# An antibody Fv against a DUF952 protein from Algimonas

The target, a DUF952 domain-containing protein from Algimonas: MPIDPTPTPSEPAFIYKIFSPADWATFQCDGLTHGSVLDQTDGFIHFSTIGQLQGTLDRHYATAAQIVLAEIDRTALNGSELCWESSRGGALFPHLYGSLPRSALRRHWILRPGSDGRYDVSAIG

The starting antibody Fv: VH: QVQLVESGGGVVQPGRSLRLSCAASGFTFSNYLMHWVRQAPGKGLEWVALIYYDGSKKYYSDSVKGRFTISRDNSKNTLYLQLKSLRPDDTAVYYCVGIQVTYVPYSTQHWGQGTLVTVSS VL: DIQMTQSPSSLSASIGDRVTITCRASRHIMDDVNWYQHKPGRAPKLLIYEADTLEAGVPSRFSGSGSGTDFTFTISSLQPEDFATYYCQQTYLDNWAFGGGTKVDIK

Co-folded model of the target and the binder:
């Protein structure tokens, strides 16, 4: 039985937002976003860490033909609006209670799934 | 071996107070979110409270808010639930539940065996 | 808060039967549903997490499906040890919610 001696991991410097192409176009046009329809329903914008990205894509974007992956500098966001909250039974996910300005965008990628239907994000981060 | 052992249950009168403890061993307690879940006789599971791994956030169900206080002492690997102003409908087996915190897709869940609280005049 | 409406509240079945239990969330929760088996005098046992993933050591006769608001739990061929109460649970938010439970009794 494994013993977990690992200390609590620190918050990553970069977080990631997965956009539909339509939501990406709107974000670029408006210079900010209040998130997807789901984000607006929840009242906060959902992000992933680099380690959470593959799982999120596999579970929730398996049928998407294309996405835009945005890398966000966490320190460019208002720290009082960015909260780390548990989901999926205990993983802490970054949630932004506010809008995401384009000025926080560091890099982006336009991604399509491979022949196996999976997005490959192993080279990102 | 991973263990969560609840204690402090017993028979108490309505309006009185009780403190439950949950002693953890076999894992790094300070990496875990901790919940209390209860089950009244003949009823289903009911979530009671949550405390974050560092104590920074606490959440309570509406049925206990203002009466129960969740806390933890990471130096003693112990979770607590202070139950005040007890009512007969607080009678239940109380379970502590640990959920491993990660920043990656990973989850480990541990349950205790429960401690019985009976609120009866 | 998110409410989980579980049905049926009880059922009777024979060994070998296929058992189906449903759970509906009051709002979209992606696939953030767990299923538990609970027997009297024991701690609840996690069977399925993330709607459809079996916990290690759980027999393959147990399965789950669904996404969004509607979730299904199935025992493909009921065994004597499966008579228990089953609960769904949302884990989308920190303030958990359980379904009301489904008691599975011998017919």

The site comprised a loop from Thr6 to Pro12, helical residues including Asp42, Gln52 and Arg59, and a stretch of strand and loop from Cys83 to Leu92. Structures and binding changes alike were computed, not measured in the lab. Antibody residues are marked VH or VL and numbered sequentially along each chain; unmarked residues belong to the target. Each mutant was made from, and compared with, the running best.

## The VH loops around Ser86 to Leu92

The first mutant had phenylalanine in place of VH Leu33, threonine in place of VH Val104 and alanine in place of VH Ser107. The leucine had grazed Ser86 and Gly90, the valine Gly51, Gln52 and Ala91, and the serine Gly89. Predicted affinity fell. No reliable model of the complex emerged, and no single mutation could be blamed.

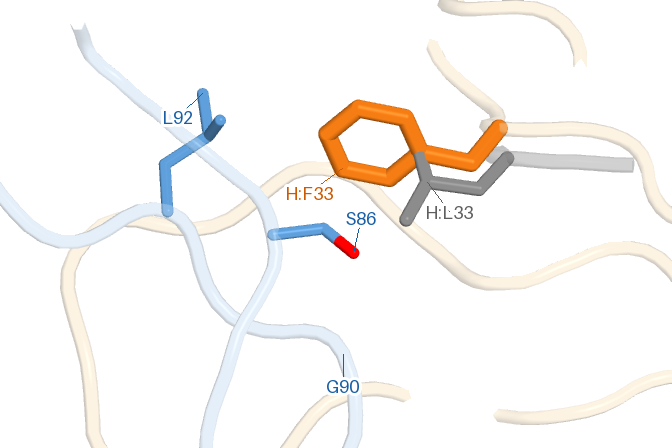
Phenylalanine (orange) in place of VH Leu33 (gray), with target Ser86, Gly90 and Leu92 (blue). Throughout, dashed lines are the polar contacts of just the one model drawn; the text counts only contacts that most of the models share.

Threonine in place of VH Leu33 was then tried alone. This mutant was predicted to bind less strongly than the starting design. Its position on the target was again uncertain, so contacts offered no explanation; the leucine may have helped support the neighboring loops.

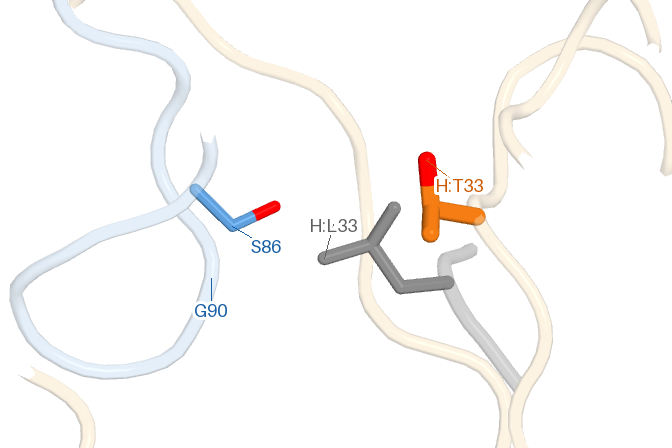
Threonine in place of VH Leu33, with Ser86 and Gly90.

The next mutant had asparagine in place of VH Pro105, histidine in place of VH Tyr106 and tryptophan in place of VH Gln109. Only the proline had made a steady contact, against Gln52. Carrying these mutations, the Fv was expected to attach more firmly, and it became the running best. The asparagine kept that contact and hydrogen-bonded to Arg88, the histidine brushed Gly89, and the tryptophan lay against Gly89 and bonded to its backbone. Glycine leaves its backbone accessible to a flat ring, which may have helped, but credit belonged to the set.

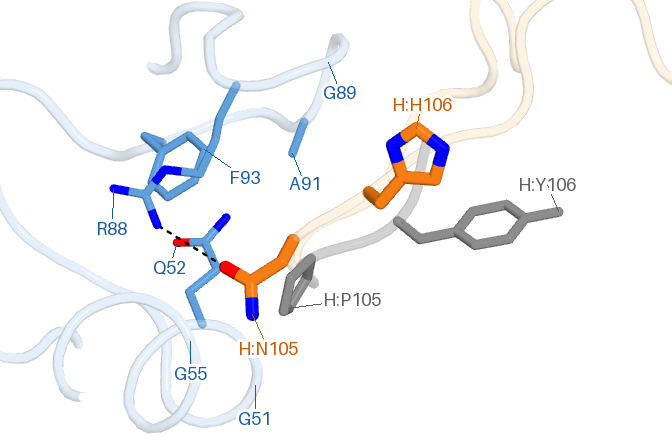
Asparagine and histidine in place of VH Pro105 and VH Tyr106, with Gln52, Arg88 and Gly89.

VH Tyr52 rested on Glu85 and hydrogen-bonded to the Ser86 backbone. After threonine was put in its place, modelled affinity was lower. The shorter side chain probably could not reach the strand, for it made no lasting contact. VL bonds to Ser86 and Arg88 also disappeared.

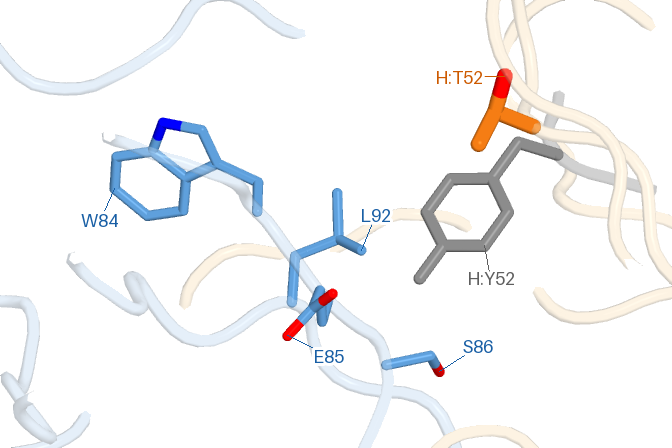
Threonine in place of VH Tyr52, with Trp84, Glu85, Ser86 and Leu92.

## The edge of the site and the Arg88 loop

VH Asn31 lay lightly along Thr6 to Pro9. With glutamine in its place, computed binding came out about equal to the running best, which was retained. The longer amide only skimmed Thr6 and Pro7, suggesting some tolerance at this edge.

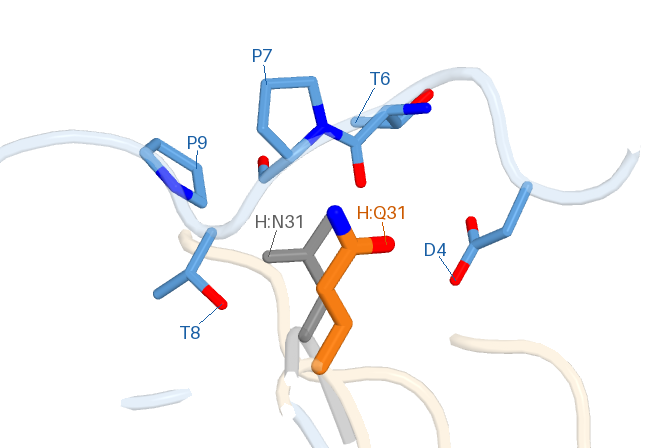
Glutamine in place of VH Asn31, with Thr6, Pro7, Thr8 and Pro9.

VH Ile99 sat against Gly90. Valine in its place was predicted to leave complex formation essentially unaffected, and the isoleucine stayed. Valine made the same contact, so the extra carbon apparently contributed little.

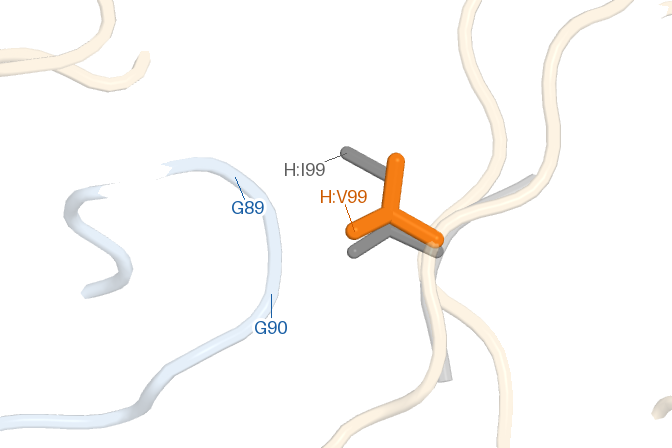
Valine in place of VH Ile99, with Gly89 and Gly90.

VL Thr91 used its backbone to hydrogen-bond with Ser87 and Arg88. With aspartate in its place, predicted affinity rose, and the mutation was carried forward. The aspartate kept the Arg88 backbone bond, packed against that arginine and bonded to the Gly89 backbone. VH Ser107 also gained a backbone bond to Gly89, while the salt bridge to Arg88 passed from VL Asp32 to VL Glu50. A carboxylate probably suited this loop's exposed backbone and nearby positive charge.

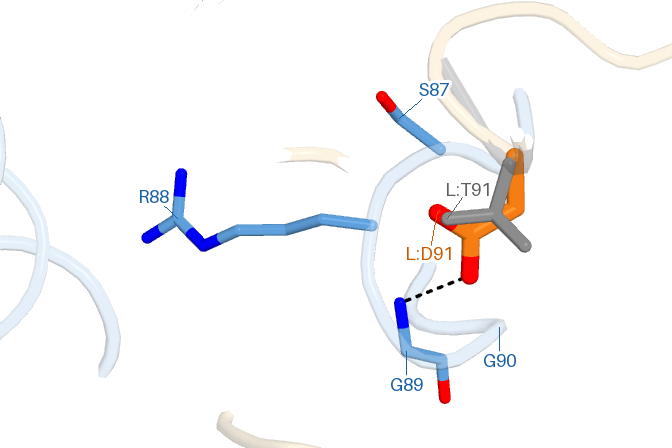
Aspartate in place of VL Thr91, with Ser87, Arg88, Gly89 and Gly90.

Phenylalanine in place of VH Tyr53, arginine in place of VH Ser107 and leucine in place of VL Arg27 came next. The tyrosine had grazed Leu92, the serine had bonded to Gly89, and VL Arg27 had formed a salt bridge with Asp42. The mutant was predicted to bind far less strongly than the running best. No dependable complex was modelled. Removing the salt bridge and bringing a bulky cation near Arg88 were both plausible, unseparated causes.

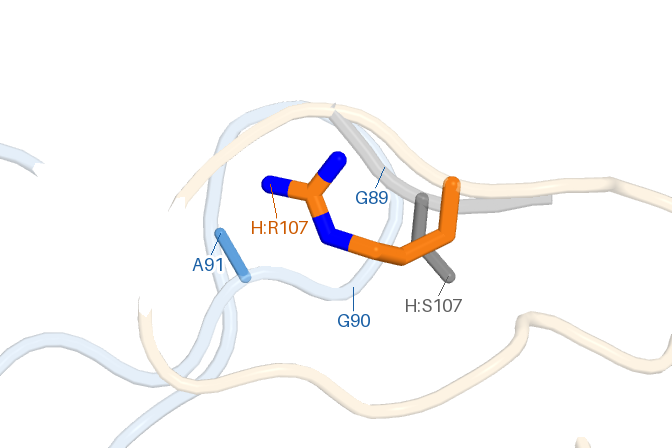
Arginine in place of VH Ser107, with Gly89, Gly90 and Ala91.

The following mutant had only tyrosine in place of VH Ser107, the backbone partner of Gly89. Carrying it, the Fv was expected to attach less firmly. The ring packed against Arg88 and Gly89, but the backbone bond vanished, as did the bonds from VH Asn31 to Thr6 and Thr8. Serine perhaps allowed a closer fit of the backbones.

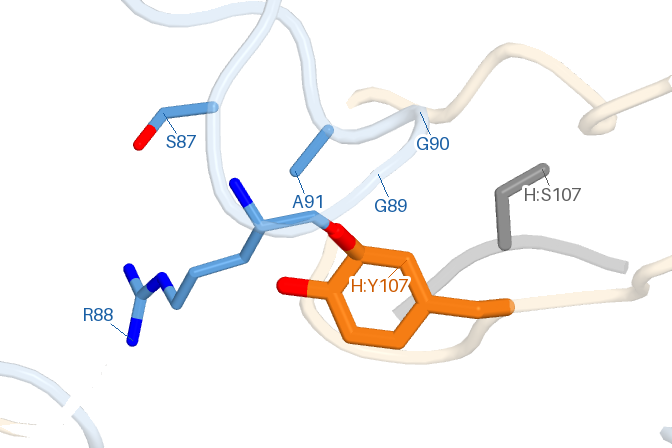
Tyrosine in place of VH Ser107, with Arg88, Gly89 and Gly90.

## The VH contacts around Pro9 and Leu92

Another mutant had serine in place of VH Asn31, proline in place of VH Thr102, tyrosine in place of VH His106 and serine in place of VL Thr53. The asparagine had bonded to Thr6 and Thr8, and VH Thr102 had touched Ala91 and paired with the Leu92 backbone. The histidine had rested on Gly89, and VL Thr53 had grazed Arg59. After these mutations, computed affinity was far lower. The tyrosine bonded to Gly89, but the serines made only glancing contacts and the proline no steady one, while VH Tyr103 left Pro9 to Glu11. Proline lacks a backbone NH and restricts loop shape, making it a likely but unproven cause.

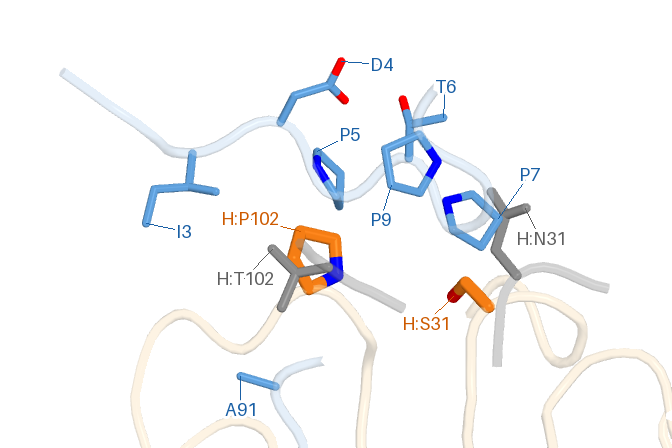
Proline and serine in place of VH Thr102 and VH Asn31, with Thr6, Pro7, Pro9 and Ala91.

Histidine in place of VH Tyr52 and threonine in place of VH Tyr103 were combined with asparagine in place of VL Asp31 and valine in place of VL Thr53. VH Tyr52 had touched Glu85, Ser86 and Leu92. VH Tyr103 had packed against Pro9 to Pro12, Trp84 and Leu92, its backbone bonding to Thr49 and Gln52. VL Asp31 had met Arg59 and His60, and VL Thr53 had skimmed Arg59. Modelled binding came out weaker than for the running best. The Fv shifted, the histidine kept only Leu92, and the new threonine merely brushed Ile3. The asparagine bonded to Arg59 and His60, and the valine still skimmed Arg59. Lost aromatic packing probably contributed.

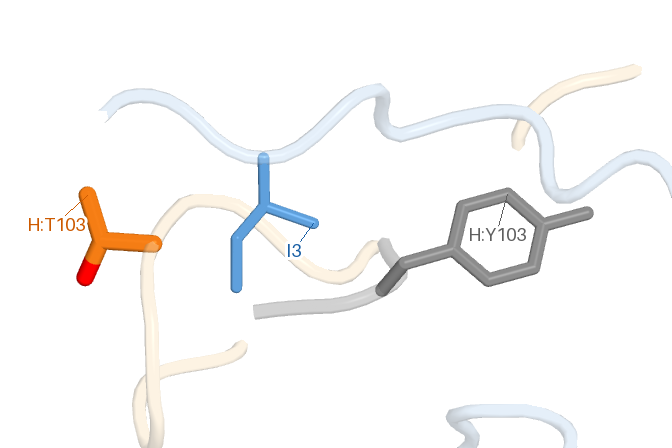
Threonine in place of VH Tyr103, with Ile3, the earlier Fv overlaid on the new pose.

Asparagine in place of VH Tyr103 then altered that broad contact alone. The mutation was predicted to disfavor complex formation. Again the Fv shifted, leaving the new residue barely in reach of Ile3. Evidently neither small polar side chain could replace a ring bridging the N-terminal loop and Trp84.

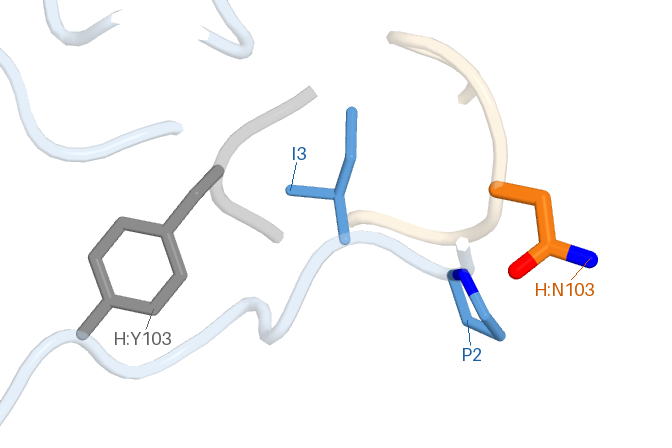
Asparagine in place of VH Tyr103, with Pro2 and Ile3, the earlier Fv overlaid on the new pose.

## The VL loops at Glu85 and Arg59

VL Asp94 hydrogen-bonded to Ser86 and lay close to Glu85. With asparagine in its place, predicted affinity rose, giving a new running best. The asparagine kept a bond to the Ser86 backbone but lost the one to its side chain. Relief of repulsion from Glu85 probably outweighed that loss.

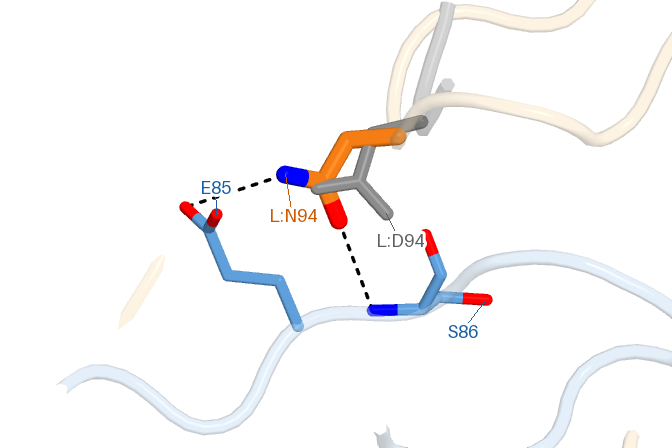
Asparagine in place of VL Asp94, with Glu85 and Ser86.

Glycine in place of VL Asp31, asparagine in place of VL Asp32, aspartate in place of VL Glu50 and leucine in place of VL Asp52 were introduced together. VL Asp32 had contacted Ser87 and Arg88, and the other acids had formed salt bridges with Arg59. This mutant was predicted to bind more strongly than the running best, and was kept. The glycine scarcely touched Arg59, the leucine packed against it, and the asparagine preserved the Ser87 and Arg88 contacts. VL Asp50 formed salt bridges with both arginines. One well-placed carboxylate may have served better than a crowd of them, although no mutation was tested singly.

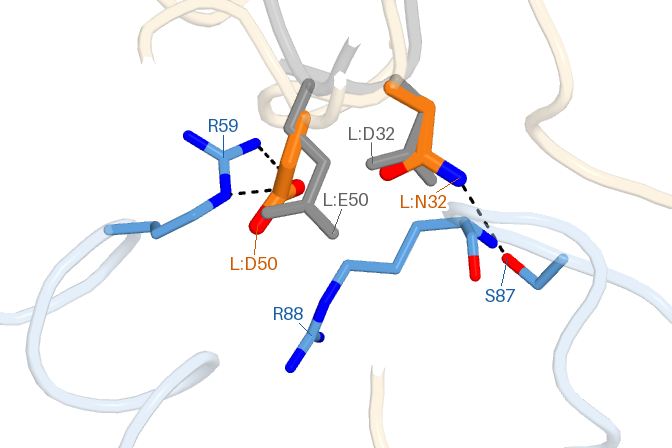
Aspartate and asparagine in place of VL Glu50 and VL Asp32, with Arg59, Ser87 and Arg88.

## The interface as a whole

That mutant was the best overall, with a confidently modelled interface and far stronger predicted binding than the starting design.

Its sequence: VH: QVQLVESGGGVVQPGRSLRLSCAASGFTFSNYLMHWVRQAPGKGLEWVALIYYDGSKKYYSDSVKGRFTISRDNSKNTLYLQLKSLRPDDTAVYYCVGIQVTYVNHSTWHWGQGTLVTVSS VL: DIQMTQSPSSLSASIGDRVTITCRASRHIMGNVNWYQHKPGRAPKLLIYDALTLEAGVPSRFSGSGSGTDFTFTISSLQPEDFATYYCQQDYLNNWAFGGGTKVDIK

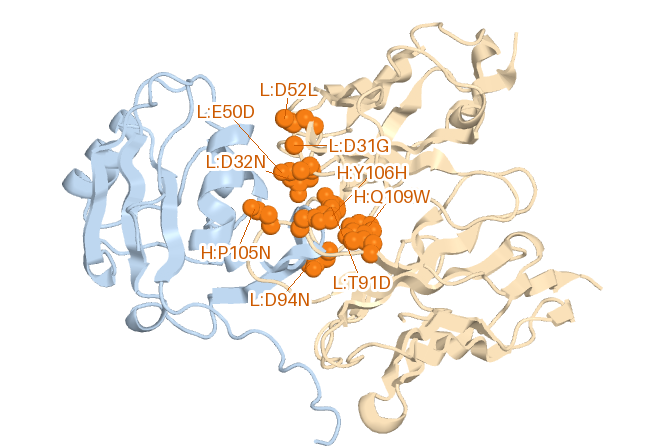
The final complex, with the target pale blue, the Fv pale orange and side chains differing from the start as orange spheres.

The predictions favored tyrosine at VH 103, spanning Pro9 to Pro12, Trp84 and Leu92, and at VH 52, reaching Glu85 and Ser86. Around Arg88 and Gly89 they favored backbone hydrogen bonding, with aspartate at VL 91, serine at VH 107 and, as a set, VH Asn105, VH His106 and VH Trp109. Charge appeared to need careful placement: a neutral amide at VL 94 beside Glu85 and, on evidence from combined mutations only, an acid at VL 50 between Arg59 and Arg88, with uncharged neighbors.

Conservative changes at VH 31 and VH 99 were tolerated. The predictions argued against small polar replacements for either tyrosine or for VH Leu33, and against bulk at VH 107. Less certainly, they discouraged proline at VH 102 and removal of VL Arg27 from opposite Asp42.